# Designing a minibinder against the sulfurtransferase TusA

Target, TusA from Alphaproteobacteria: MNPVRYDLRGLKCPLPVMKTRRKLAAMTSGTLVLVDTSDPMAVIDMPHFCNEDGHELVATEKTEDGHRFLIRKR

Starting binder: SEEEVEKLARFLEMAEENQKWIEDLRRRIDNGDVDGLSDQDAELEEFLAEDPDEVVDFAEKRLKLIRRKYARALRRAGGDDDEDDDD

The predicted pose of the binder on its target:
């Protein structure tokens, strides 16, 4: 299954969370989104967002530019 | 450990600077002082205009979370009794 890709590199926190929340609101439960970030604070913000909004953080991966988050909408 | 404390201190500093950015931008928008917004400022302004509480509440909870983690890390470095806390 191919996740929806969402490139949010270059954006300062909390913008990656705000944009991801808006994007997930437009999707159905079970949809996977792969979010790319470059702000170092995203490693705090994205897991916190998933916990607060009730989404599953399936994986976190370090990248050359920052971090990548695989999120399943619940 | 001292490395964990230093890491969280950096995140705390980032979160406090980020909080100031959000508050300063909100004040500018309220005062009509929106000339020369950077691209990042304009992006955040859109969310602040639509639902300011969404942005502000998230940032406040994040700062509280980092402060709690930092306080816990300081206790572990100085006292050692809380190292097995899995919360």

Every structure and outcome here is computed, and none is measured.

## The central face and its flanks

Our model estimates that F58K greatly diminishes binding relative to the starting binder. F58, on binder helix 3, lies against target P14, V17, M18, D45, H48 and F49. Lysine gives up this surface and sits by target R21, so lost nonpolar packing and charge repulsion probably both contribute. The starting binder remains the working design, the base for substitutions until something improves on it.

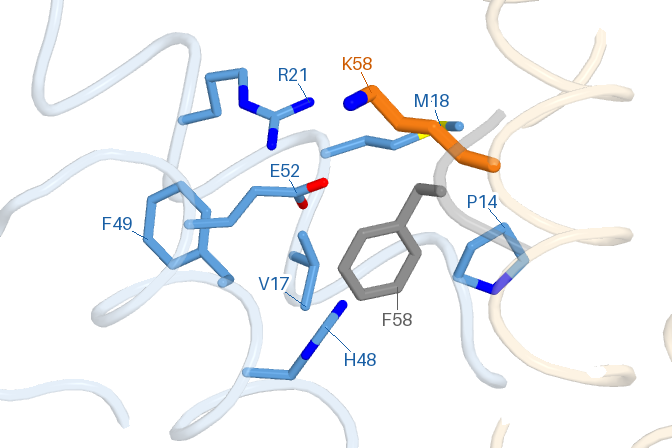
F58K near target P14, V17, M18, R21, H48 and F49, with the old side chain gray, the new one orange and target residues blue. These views use one predicted model apiece and draw its polar contacts as dashes; the text goes by what most predictions agree on, which may be fewer bonds.

With Q40N, E43M and R62I together, predicted engagement improves. On helix 2, N40 keeps glutamine's hydrogen bonds to the backbone of target G10 and K12, while M43 trades a salt bridge with target K19 for packing across L11, L15 and K19. On helix 3, I62 gives up a salt bridge with target D45 and rests against I44, D45 and H48. Nonpolar coverage may suit these patches better than charge pairing, though no substitution can be credited alone. All three enter the working design.

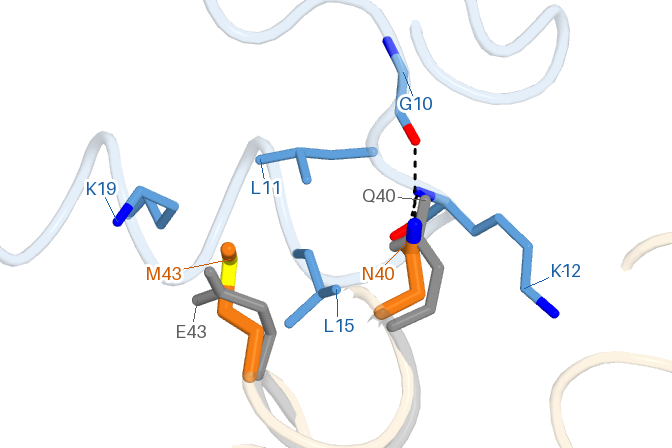
Q40N and E43M beside target G10, L11, K12, L15 and K19.

The A15V, E46D, F47L variant is predicted to engage the target far less strongly than the working design. F47, on helix 2, spans target L15, M18, K19 and R22, whereas leucine reaches only M18 and R22. V15 gains packing with target M41, and D46, like E46, only grazes target R22. Losing the broad ring is the likeliest cause.

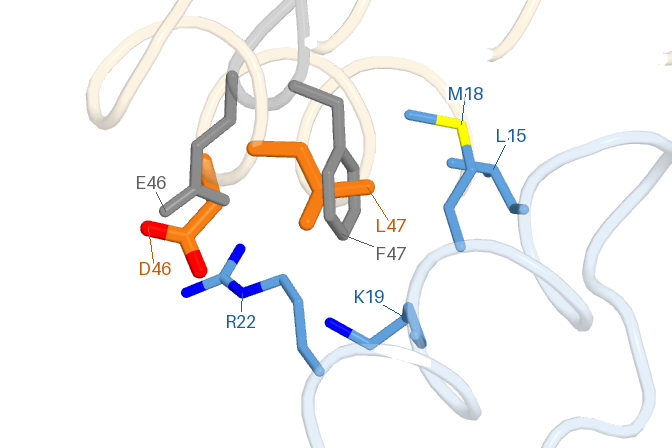
F47L and E46D beside target L15, M18, K19 and R22.

Once I22L, I62R and L65M are introduced, the modelled interaction weakens. L22, on helix 1, nearly loses touch with target P14. R62 regains its salt bridge with target D45 but leaves I44 and H48, while M65 settles against target H48. The restored charge pair apparently does not offset the lost packing.

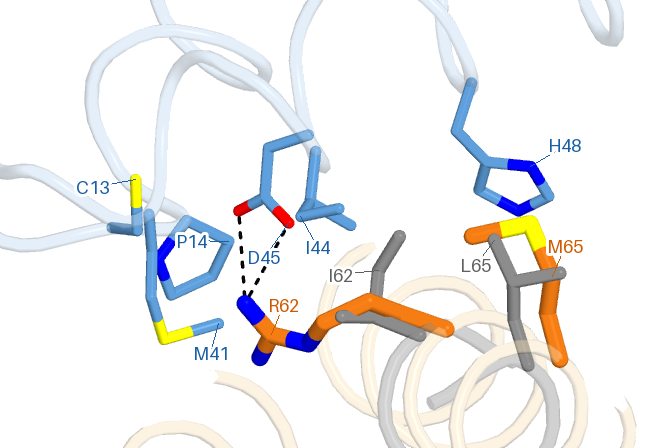
I62R and L65M near target M41, I44, D45 and H48.

With N40F, F47M and E54Q, the binder's predicted hold is much looser. Phenylalanine cannot make the amide's hydrogen bonds to target G10 and K12, M47 no longer reaches target R22, and neutral Q54 loses the salt bridge with target R21. Any of these losses could contribute.

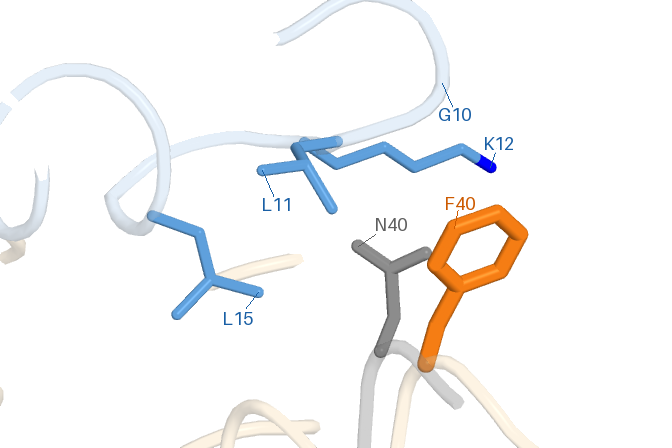
N40F beside target G10, L11, K12 and L15.

Our model estimates that L44F, F47M and I62Y sharply diminish binding. Y62 reaches target C13 and V17, but the binder shifts: positions 44 and 47 lose stable contact, and its W21 and I22 lose their packing around target K12, P14 and L15. The added rings may be too bulky for the original fit.

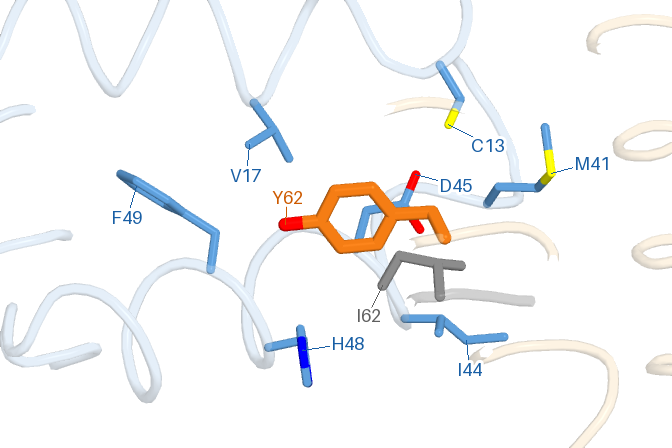
I62Y near target C13, V17, I44, D45 and H48.

## The rim and outer surface

The predicted effect of E54V is engagement comparable to the working design. Valine, on helix 3, keeps the contact with target M18 and loses the salt bridge with R21, suggesting that this charge pair is dispensable. E54 stays.

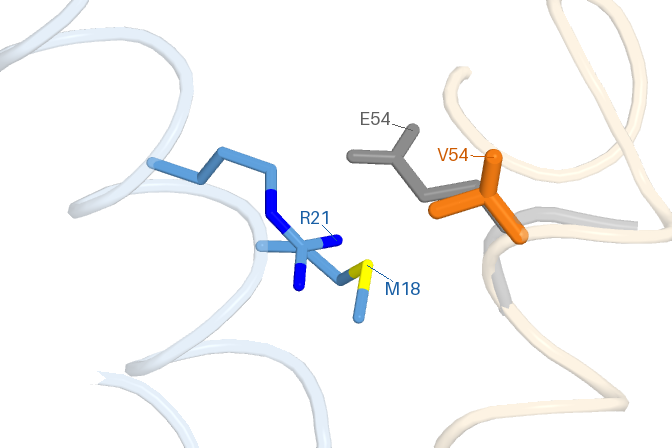
E54V beside target M18 and R21.

The E2L variant is expected to engage the target about as strongly as the working design. Neither side chain makes lasting target contact from the start of helix 1, and the substitution is not kept.

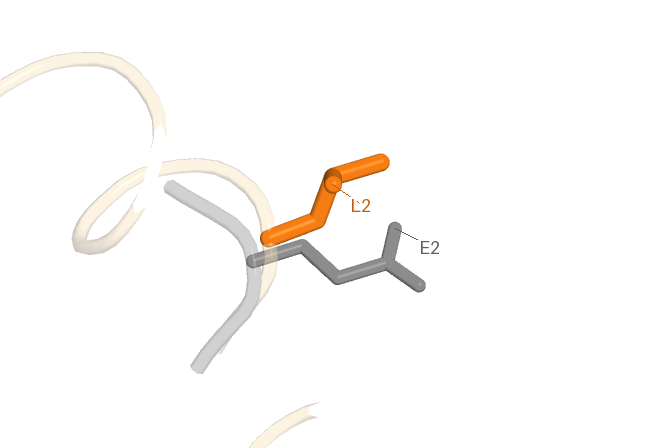
E2L, with no target residue near enough to draw.

## The target's G10–P14 loop and its surroundings

Once N18A is introduced, the modelled interaction strengthens. Alanine, on helix 1, gives up a hydrogen bond to the backbone of target C13 but still touches that residue. Binder W21 and L44 now meet target P14, and F58 exchanges target F49 for H48, although M43 leaves target K19. The smaller side chain plausibly lets the helices close around the loop. A18 joins the working design.

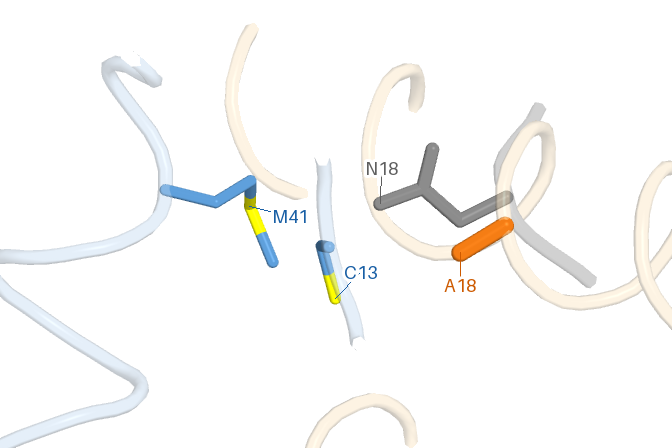
N18A beside target C13 and M41.

With A18I, N40L and L44F, the predicted hold is far looser. The model cannot place this design reliably, so there are no new contacts to interpret. The original residues all touch the target loop, where extra bulk and a missing amide may be poorly tolerated.

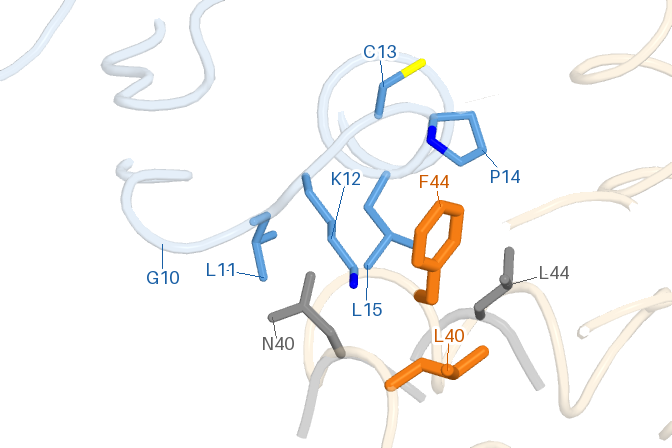
N40L and L44F, laid onto the working design's pose, beside target G10 through L15.

Our model estimates that N40Q, A42L and L63A leave binding essentially unchanged. Q40 loses packing with target K12 but preserves the backbone hydrogen bonds to G10 and K12, so either amide seems to serve. Positions 42 and 63 make no persistent target contact. None is carried forward.

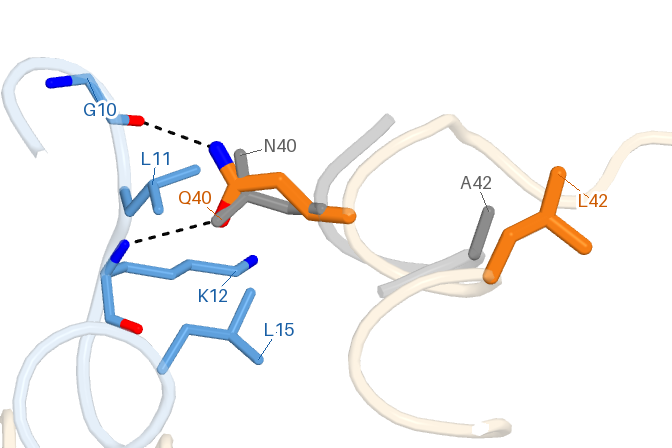
N40Q and A42L with target G10, L11, K12 and L15.

With F11V, A18G and N40S, predicted engagement is greatly reduced. Each side chain shrinks, and its contacts fade. F11, on helix 1, covers target M41, V43 and I44, whereas valine merely brushes M41 and I44. G18 scarcely meets target C13, and serine appears too short to hydrogen-bond to the loop.

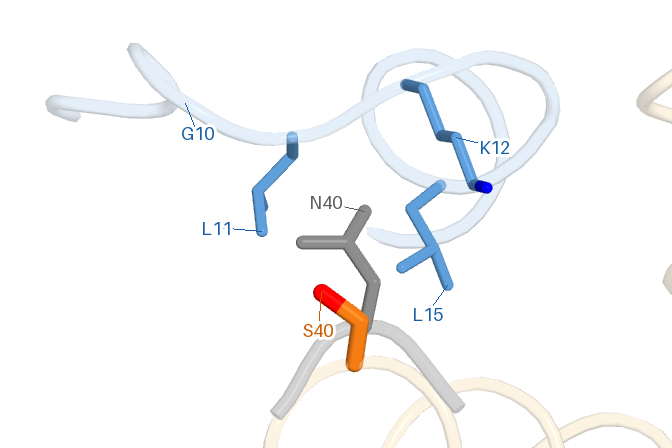
N40S beside target G10, L11, K12 and L15.

The N40Y, L65F, I66E variant is predicted to engage the target much less strongly. Y40 keeps a backbone hydrogen bond to target K12 but not G10. F65 adds contact with target I44, while E66 loses target M41 and brings a charge against nonpolar I44. The changes at 40 and 66 are both plausible causes.

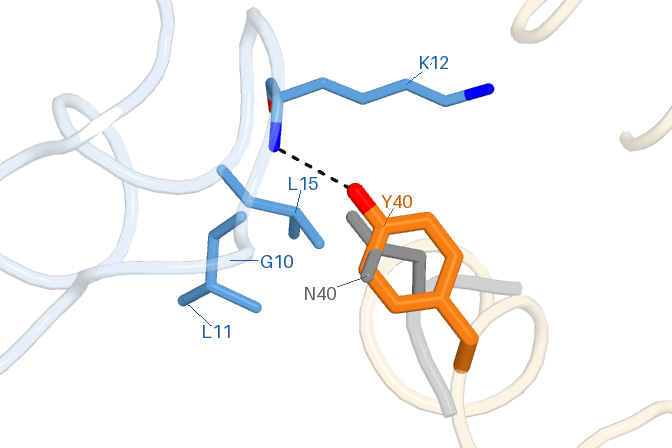
N40Y beside target G10, L11, K12 and L15.

## The target's L15–R22 helix and adjoining loop

Once F11K, E54A and F58L are introduced, the modelled interaction weakens severely, and no dependable bound structure emerges. Since valine is tolerated at 54, suspicion falls on removing the rings that cover target M41 and I44 (F11) and target P14, V17 and M18 (F58).

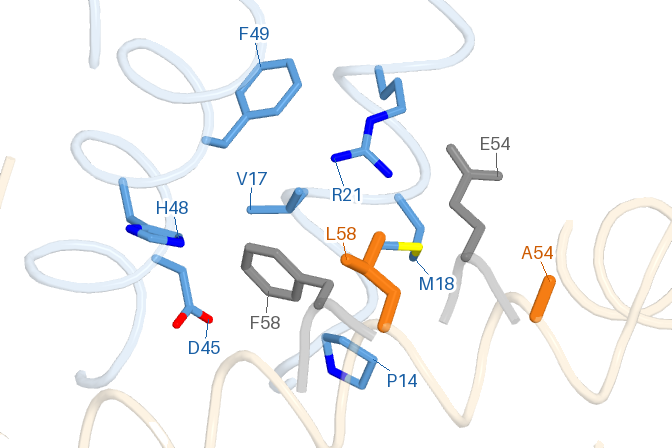
F58L and E54A, laid onto the working design's pose, near target P14, V17, M18, R21 and H48.

With A15S, M43R and L65F, the predicted hold is much looser. The binder's placement is too uncertain for contacts to explain why. One possibility is that arginine, replacing a methionine against target L11 and L15, is repelled by nearby target K19.

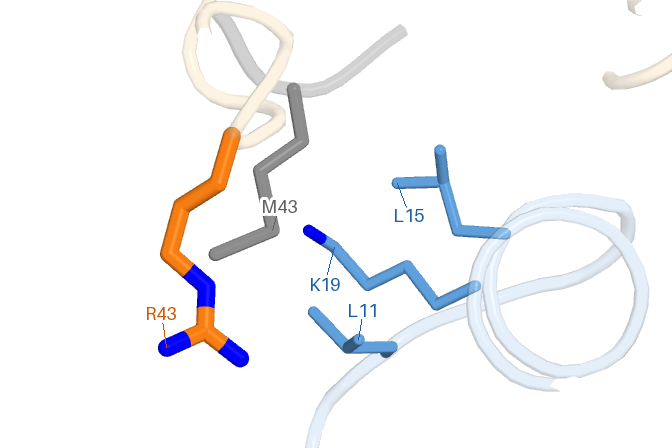
M43R beside target L11, L15 and K19.

Our model estimates that M43F makes little difference to binding. Phenylalanine covers target L11 and L15 as methionine does, suggesting that this patch accepts different nonpolar shapes. M43 stays.

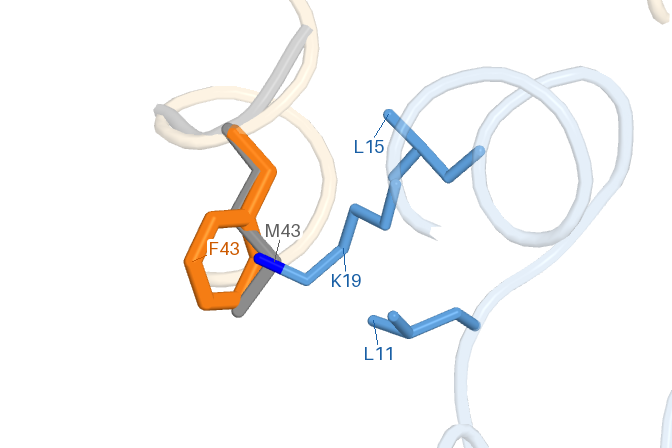
M43F beside target L11, L15 and K19.

The predicted effect of N40P is greatly reduced engagement. Proline loses the hydrogen bonds to target G10 and K12 along with all stable target contact, and binder W21 and L44 come away from target P14. This single substitution points to the importance of position 40, although proline may also distort helix 2.

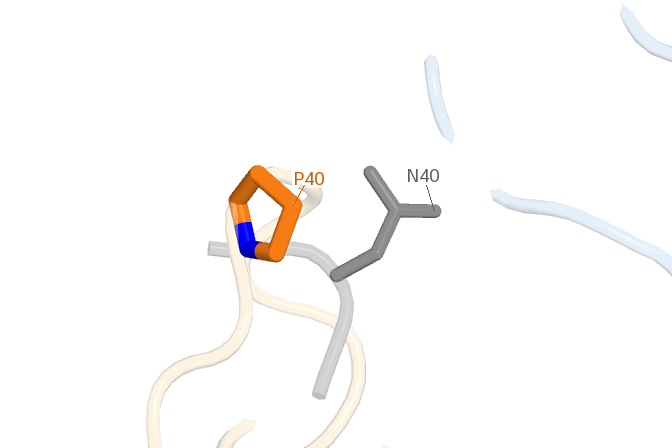
N40P, with the working design laid onto the new pose and no target residue near enough to draw.

## The whole interface

The best design carries N18A, Q40N, E43M and R62I. It is predicted to bind far better than the starting binder, with a confidently modelled interface.

Final sequence: SEEEVEKLARFLEMAEEAQKWIEDLRRRIDNGDVDGLSDNDAMLEEFLAEDPDEVVDFAEKILKLIRRKYARALRRAGGDDDEDDDD

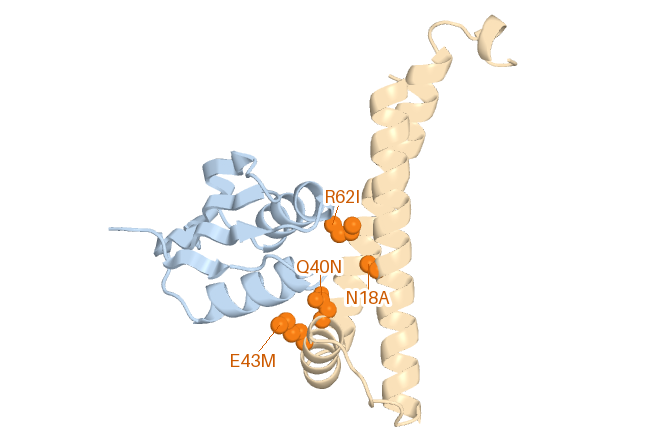
The final complex, with the target pale blue, the binder pale orange and side chains that differ from the start as orange spheres.

The predictions favor an amide, N or Q, at binder position 40 to hydrogen-bond with the backbone of target G10 and K12, and a small alanine at 18 against target C13. They also favor phenylalanine at 58, spread over target P14, V17, M18, D45 and H48. Single substitutions support the importance of each of these positions.

Combined substitutions suggest keeping F11 over target M41, V43 and I44, and F47 along the target's L15–R22 helix. Nonpolar side chains complete the favored surface: I22 and L44 at target P14, M or F at 43 over target L11 and L15, and I62 and I66 around target I44. Salt bridges from binder positions 43, 54 and 62 appear replaceable by packing.

The predictions disfavor lysine at 58 and proline at 40. With less certainty, they also argue against other non-amide residues at 40, smaller side chains at 11 and 47, added bulk at 44, and new charges on the nonpolar patches.